# Side-chain variants of a minibinder against Ole e 1

The binder covers a surface of Ole e 1, the major allergen of olive pollen, where loops bearing aromatic and aliphatic side chains lie beside a strand with an accessible backbone. The 67-residue minibinder meets this surface mainly with its four-stranded sheet. All structures and binding effects described here are computed, not measured.

Target sequence: EDIPQPPVSQFHIQGQVYCDTCRAGFITELSEFIPGASLRLQCKDKENGDVTFTEVGYTRAEGLYSMLVERDHKNEFCEITLISSGRKDCNEIPTEGWAKPSLKFKLNTVNGTTRTVNPLGFFKKEALPKCAQVYNKLGMYPPNM

Starting binder sequence: DEIDKKLIKEALAKELGEKAEDVVLEAMILVDEIGGPKFYEVYYKGYIYMILRNYKKEAIIVGFQDA

Predicted complex (target, then binder):
């Protein structure tokens, strides 16, 4: 005999992964989107910290990824983190400060069926020489100090 | 910082086509300031805006996402 199934909630988490060619901590005009990069979506129960959901995603053209979430996780906080860019020249994952590419969010507080998140960036090993012009336009000092 | 709050309201108002005096921020969190510009997460109308407050005292929106 059939057991009633709970309603299935579905939505997509979408974003982009880029090479932070200026090591700025955010996307700039000199950034390069990275196809084939990998990232992890992980959700944890807010009260006990148990991992309740994990999925690895990969970017495609224009550094775009879309990860499908099929269940409502209303008492959970989720985080998207970077794994690997697939590029030796741009595979550093920032570990501190504003530049750390970690997006935390409540999965159950999205508008509609798609949640768009801010782009995540790997640091280029060495900032491009042209980045000096970007820093000046943005009124910032070179970030590698 | 009341000065930064005013700058952020002006930047959001310009971006969204609103009057700065009508912008009421839901939250403004300073997330980084070490040795340089300030970086804020600003909650407004269902979004989180990532804002650079640079050394020229300008507020620049450098990203956003669904809240």
């Amino acid at each position: 005999e059939d057991i009633p199934q709970p309603p299935v909630s579905q939505f997509h988490i979408q974003g982009q992964v880029y090479c932070d060619t200026c090591r700025a901590g955010f996307i700039t005009e000199l950034s390069e989107f990275i196809p084939g990069a990998s990232l992890r979506l992980q959700c944890k129960d807010k009260e006990n910290g148990d991992v309740t959901f994990t999925e690895v995603g990969y970017t495609r053209a224009e550094g775009l990824y879309s990860m499908l979430v099929e269940r409502d996780h209303k008492n959970e906080f989720c985080e998207i983190t970077l794994i690997s860019s697939g590029r030796k020249d741009c595979n550093e994952i920032p570990t501190e400060g504003w530049a750390k590419p970690s997006l935390k969010f409540k999965l159950n507080t999205v508008n509609g069926t798609t949640r768009t998140v801010n782009p995540l960036g790997f640091f280029k090993k060495e900032a491009l020489p042209k980045c000096a012009q970007v820093y000046n336009k943005l009124g910032m000092y070179p970030p590698n100090m | 910082d009341e000065i930064d709050k005013k700058l952020i309201k002006e930047a959001l108002a310009k971006e969204l086509g609103e009057k700065a005096e009508d912008v009421v921020l839901e939250a403004m969190i300073l997330v980084d300031e070490i040795g340089g510009p300030k970086f804020y997460e600003v909650y407004y109308k269902g979004y989180i805006y990532m804002i650079l407050r640079n050394y020229k005292k300008e507020a620049i929106i450098v990203g956003f996402q669904d809240a």

Each variant is made from and compared with the working design, the best so far. Residues belong to the binder unless marked as the target's.

## Strand 4 and the neighboring sheet

The first variant combines I51→A and D66→N. I51 only grazes target W98, while D66 hydrogen-bonds to target R115 and T116. Computationally, the pair binds unfavorably compared with the starting design, which stays in place. A51 has no steady contact, and N66 keeps the aspartate's interactions. Lost support within the sheet or lost negative charge near target R115 could be responsible.

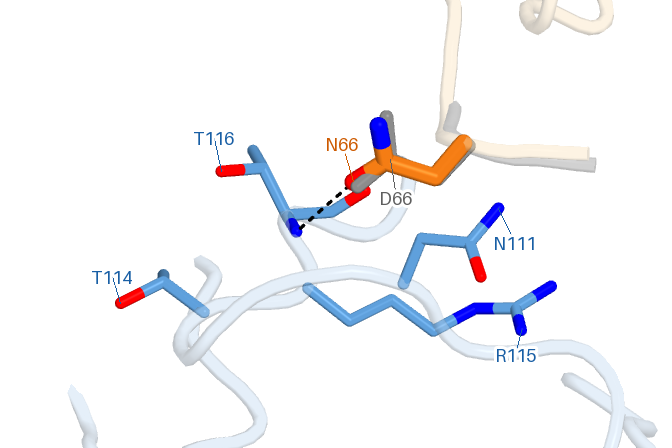
D66→N beside target T114, R115 and T116, with the old side chain gray, the new one orange and target residues blue. Throughout, dashed lines are the polar contacts of just the one model drawn; the text follows the consensus of the predictions, so the two can differ.

Q65→W enlarges a residue resting against target V117 and N118. With this mutation, the working design is predicted to be roughly matched, and Q65 stays. Tryptophan touches the same residues, but F64 loses its backbone hydrogen bond to target N118, so any benefit of the ring may be offset.

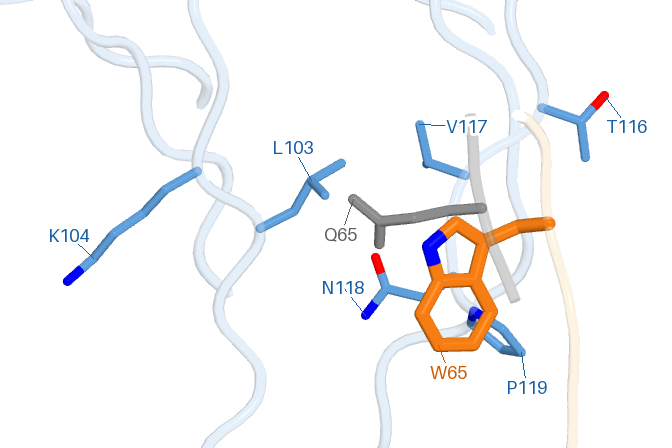
Q65→W with target L103, V117 and N118.

V62→H replaces a small hydrophobic side chain lying against target F26. In the model, it seems to hurt binding severely and is dropped. Histidine still reaches target F26, but D32 and F64 each lose a contact, suggesting that a larger, polar ring fits poorly here.

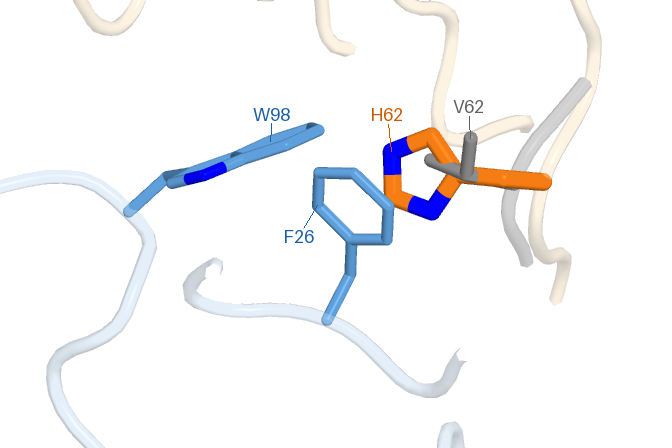
V62→H with target F26 and W98.

Y40→Q and I60→M alter a residue that skims target W98 and one that leans on target L138, respectively. In the predictions, the pair appears to compromise binding and is not kept. Both contacts persist, although D32 no longer packs against target W98. Replacing two strand-favoring residues may weaken the sheet, but their effects cannot be separated.

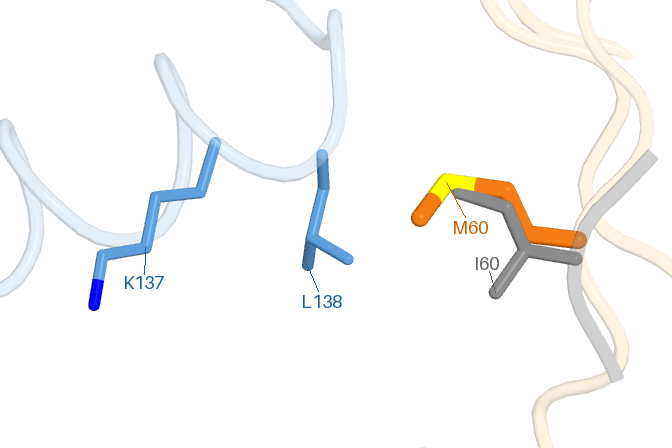
I60→M with target K137 and L138.

## The sheet face and adjoining loop

L52→F puts an aromatic ring on strand 3, where leucine contacts target F26. Next to the working design, this variant is predicted to bind better, and it is carried forward. F52 touches both target F26 and M140, and P37 now meets target Y141. The broader ring probably fills this hydrophobic patch more completely.

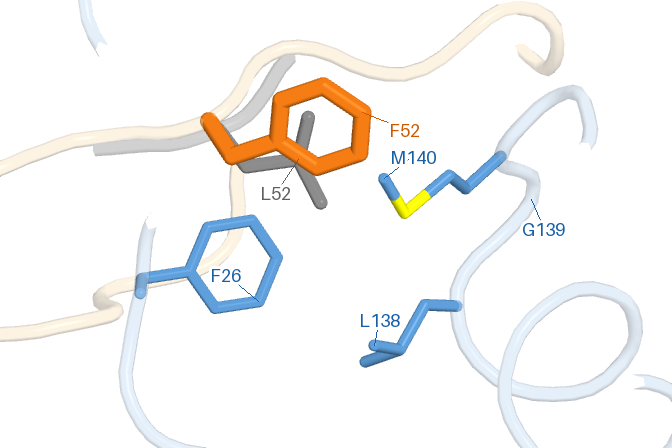
L52→F with target F26, L138 and M140.

V62→Y places a large aromatic residue where valine meets target F26. The computed result is far weaker binding, so valine stays. Tyrosine keeps that contact, while P37 moves from target Y141 to M140. Together with the histidine result, this suggests that position 62 has little room for a ring.

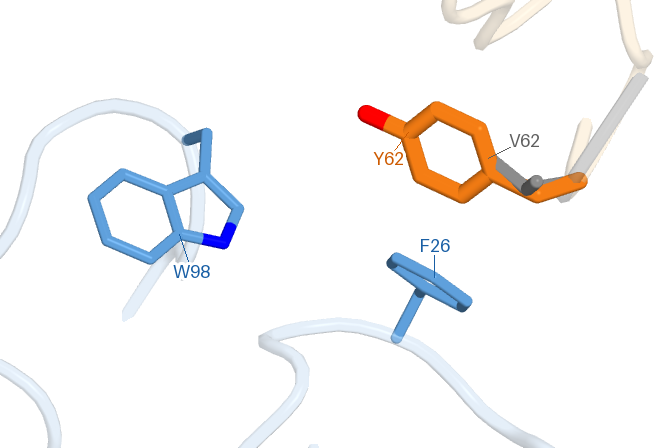
V62→Y with target F26 and W98.

Y55→T shortens a loop residue that covers target G139, M140 and Y141 and shares a backbone hydrogen bond with that glycine. Computationally, the variant binds comparably to the working design and is not adopted. Threonine loses target M140 but keeps the backbone bond and adds a side-chain bond to target G139, which may compensate.

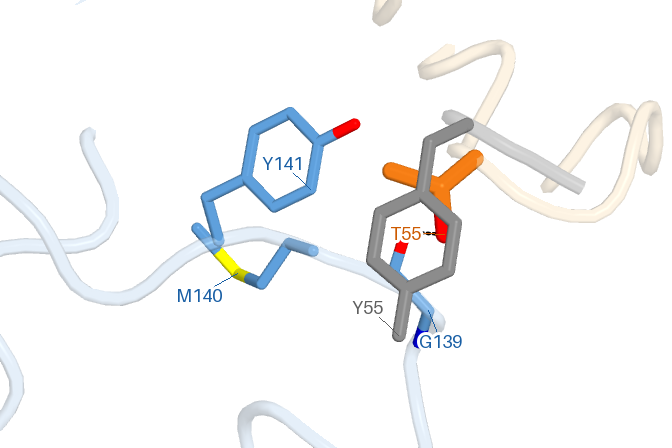
Y55→T with target G139, M140 and Y141.

F52→R introduces a charge where phenylalanine touches target F26 and M140. If it is made, the working design is expected to remain the better binder. Arginine keeps both contacts and hydrogen-bonds to the backbone of target W98, while I60 loses target L138. The new bond probably does not repay the cost of placing a charge among hydrophobic groups.

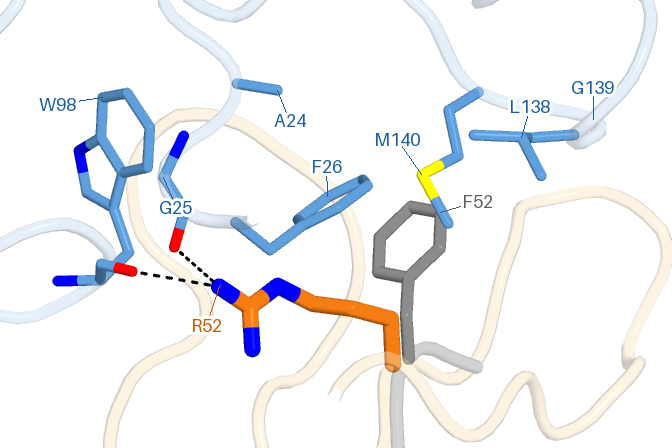
F52→R with target F26, W98 and M140.

I34→L changes a strand 1 residue with no steady target contact. In the model it seems neutral for binding, and I34 stays. Leucine merely brushes target Y141, apparently too lightly to matter.

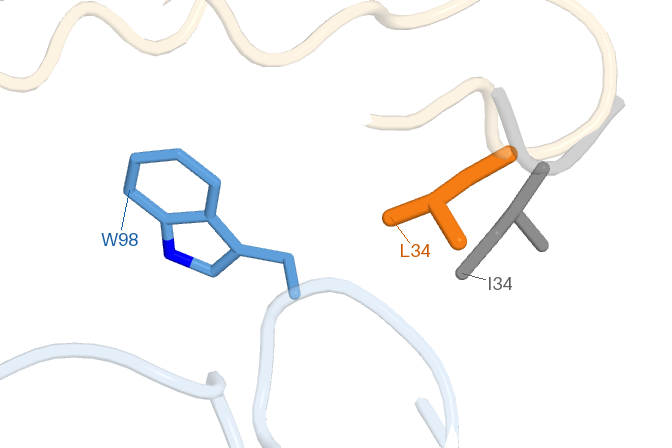
I34→L with target W98.

D32→L and Y55→V come together. D32 lies against target G97 and W98 and hydrogen-bonds to the latter's backbone, while Y55 covers target G139 through Y141. The pair is predicted to compromise binding and is set aside. L32 loses steady contact, whereas V55 gives up only target M140. Since threonine is tolerated at 55, position 32 is the likelier cause, though neither mutation is tested alone.

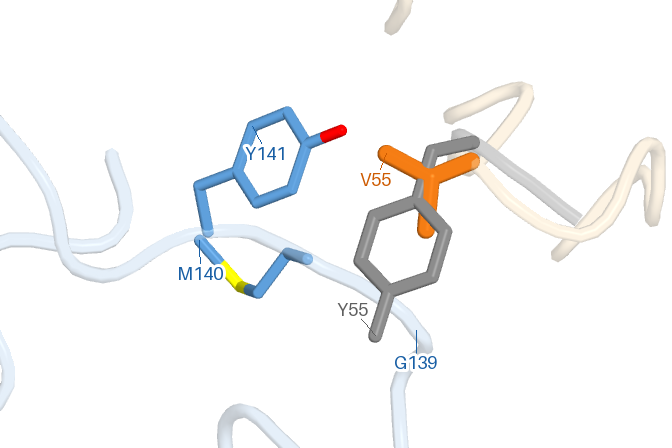
Y55→V with target G139, M140 and Y141.

## Strand 2 and the hydrogen-bonded edges

F39→W enlarges a strand 2 ring that sits against target W98. Next to the working design, the variant is predicted to bind far worse and is rejected. W39 adds contact with target F26, but D32 loses its hold on target G97 and W98. The bulky indole may crowd this region.

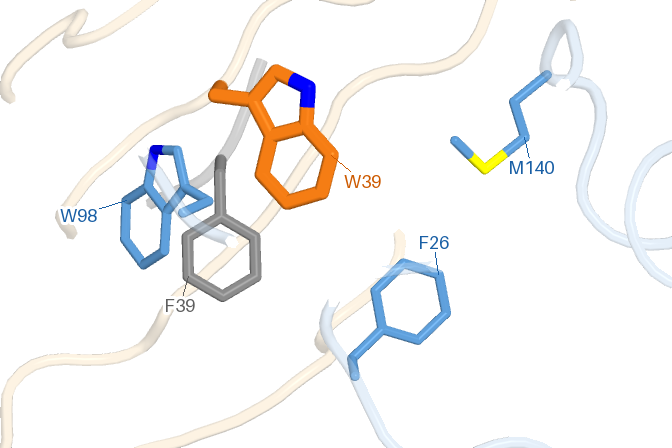
F39→W with target F26, W98 and M140.

F39→I instead offers target W98 a branched aliphatic group. Modelled binding comes out about the same, so F39 stays. Isoleucine touches target F26 and W98, and F52 gains target W98, while M50 loses target N118. An aromatic ring appears unnecessary here.

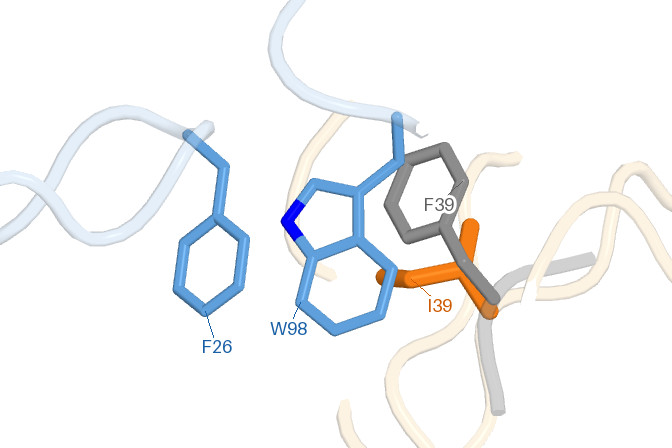
F39→I with target F26 and W98.

F39→L and D66→W change both that contact with target W98 and the residue bonded to target R115 and T116. Computationally, the pair binds very unfavorably compared with the working design and is discarded. The binder shifts: W66 lies against target F105, R115 and V117 without the former hydrogen bonds, L39 scarcely reaches target W98, and D32 disengages. Losing the strand pairing with target T116 plausibly contributes.

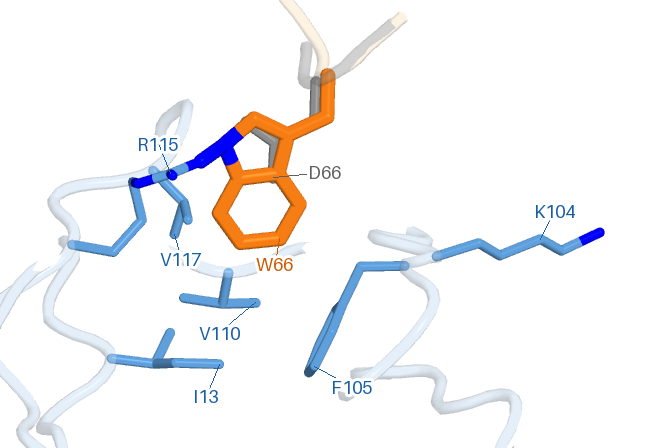
D66→W with target F105, R115 and V117, the old binder laid onto the new pose.

N54→H replaces an amide that hydrogen-bonds to the backbone of target L138 and nestles against target L138 and G139. With this substitution, the working design is expected to remain by far the better binder. The variant cannot be placed reliably on the target, so its contacts are unknown. Histidine may be unable to reproduce asparagine's compact bonding geometry.

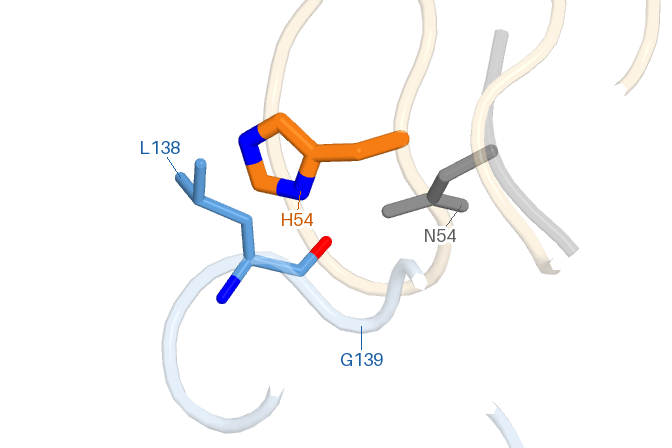
N54→H with target L138 and G139.

F39→L now appears alone, replacing the ring against target W98. It seems neutral for predicted binding and is not adopted. Leucine preserves the contact, which points to D66→W, alone or in combination, as the source of the earlier pair's loss.

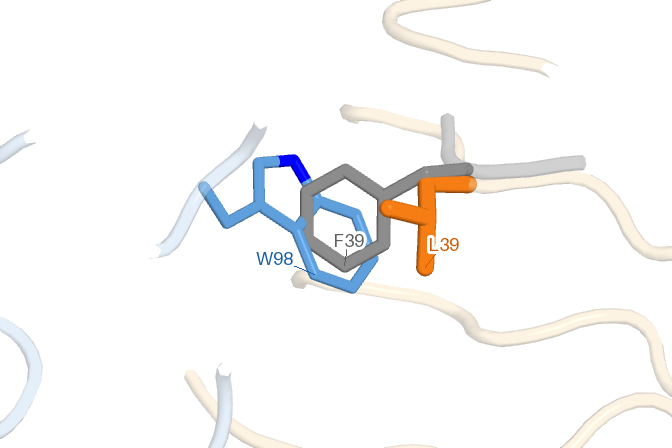
F39→L with target W98.

F39→M exchanges the same ring for a flexible, unbranched chain. In the predictions it appears to boost binding, and it joins the working design. M39 touches target F26 and W98, and F52 gains target W98, although D32 loses target W98 and M50 loses target N118. Isoleucine makes similar gains without benefit, so contacts alone do not explain the result; methionine may simply fit with less strain.

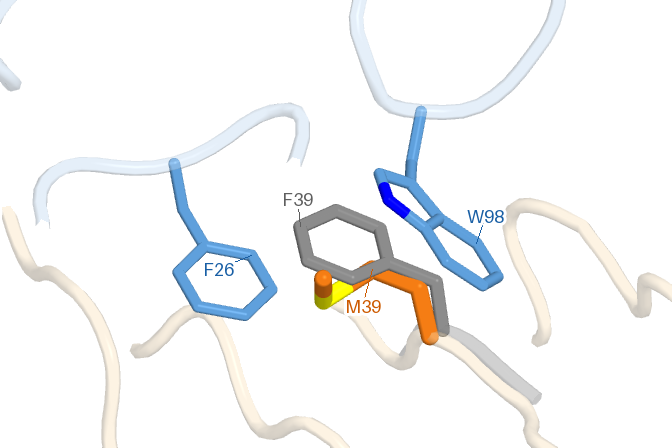
F39→M with target F26 and W98.

## The aromatic patch and the periphery

F52→A and F64→N remove two rings. F52 spans target F26, W98 and M140, while F64 bonds to target N118 through its backbone. Next to the working design, this variant is predicted to bind far worse, and both rings stay. N64 retains the bond, but A52 only grazes target M140, and M39 loses target F26. A cavity at 52 is the likely cause, though an effect at 64 cannot be excluded.

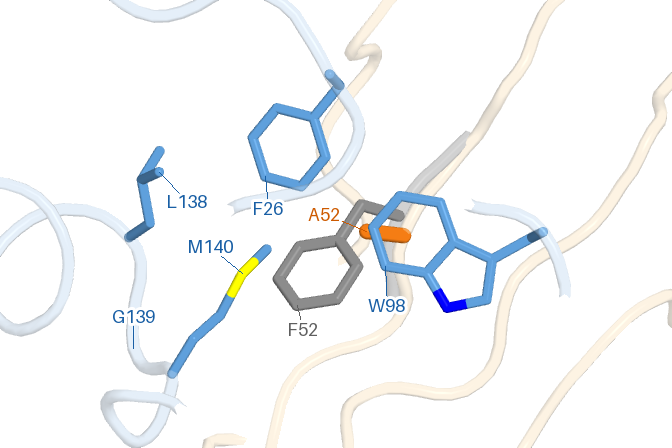
F52→A with target F26, W98 and M140.

P37→Q and G46→D change a strand 2 proline touching target Y141 and a loop glycine with no steady contact. The computed result is better binding, and both are carried forward. Q37 contacts target W98 and Y141 and hydrogen-bonds to the latter's backbone. E41 gains a salt bridge with target K100, and D32 regains packing with target W98, while K56 loses a bond to target N136. Glutamine's amide offers a plausible explanation, but D46, still without steady contact, could act through charge or loop shape.

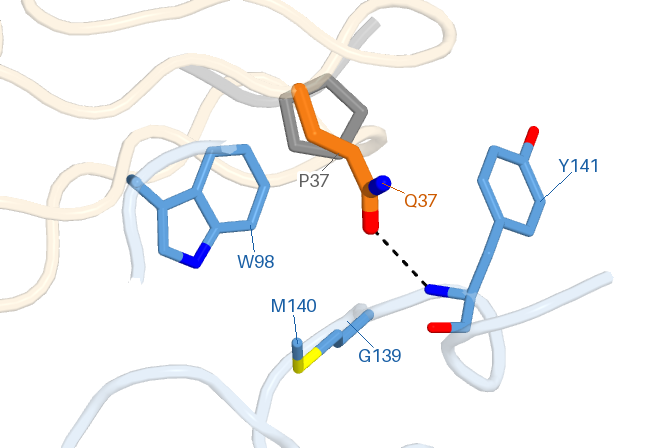
P37→Q with target W98, M140 and Y141.

D4→E lengthens an acidic helix residue that has no steady target contact. Computationally, the variant binds comparably to the working design, so D4 stays. Although K56 loses contact with target G139, E4 keeps the same charge and remains off the interface, consistent with little effect.

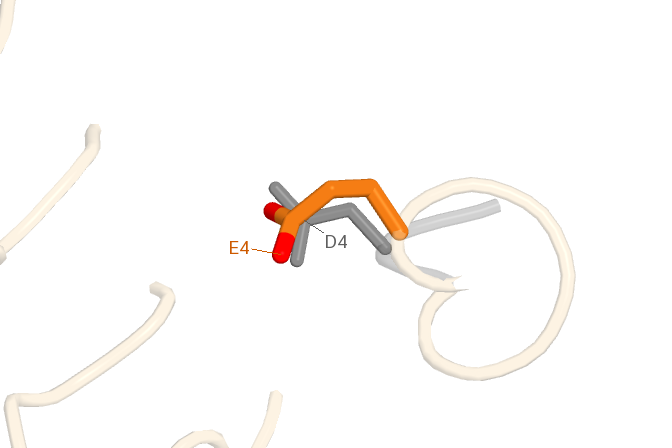
D4→E, with no target residue close enough to be drawn.

## The whole interface

The best design carries P37→Q, F39→M, G46→D and L52→F. It is predicted to bind far better than the start, with a confidently modelled interface.

Final binder sequence: DEIDKKLIKEALAKELGEKAEDVVLEAMILVDEIGGQKMYEVYYKDYIYMIFRNYKKEAIIVGFQDA

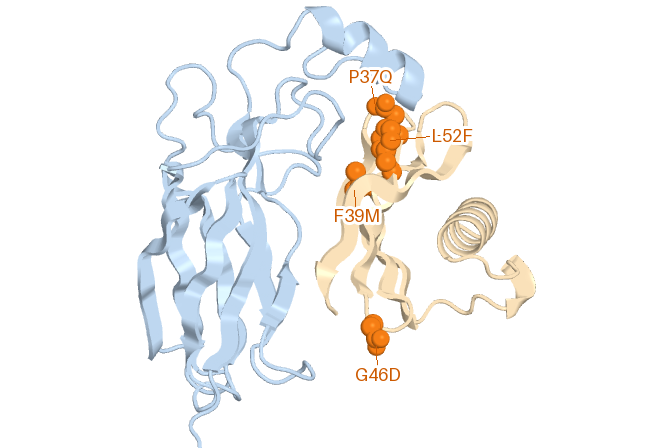
The final complex, with the target pale blue, the binder pale orange and side chains that differ from the start as orange spheres.

The predictions favor a closely fitted hydrophobic center over target F26, W98 and M140: phenylalanine at binder position 52, flexible methionine at 39 and small valine at 62. Around it, they favor polar residues that bond to the target's backbone, namely N54 to target L138, D66 to target T116 and Q37, tested only alongside D46, to target Y141. D32 beside target G97 and W98, E41 opposite target K100 and I60 against target L138 complete the rim, while positions 34, 55 and 65 tolerate some change.

The predictions disfavor rings at 62, tryptophan at 39, histidine at 54 and arginine at 52. Paired mutations also suggest avoiding a very small residue at 52 and hydrophobic replacements for the aspartates at 32 and 66. On this surface, an added contact seems to help predicted binding only when the side chain's size and polarity also suit the site.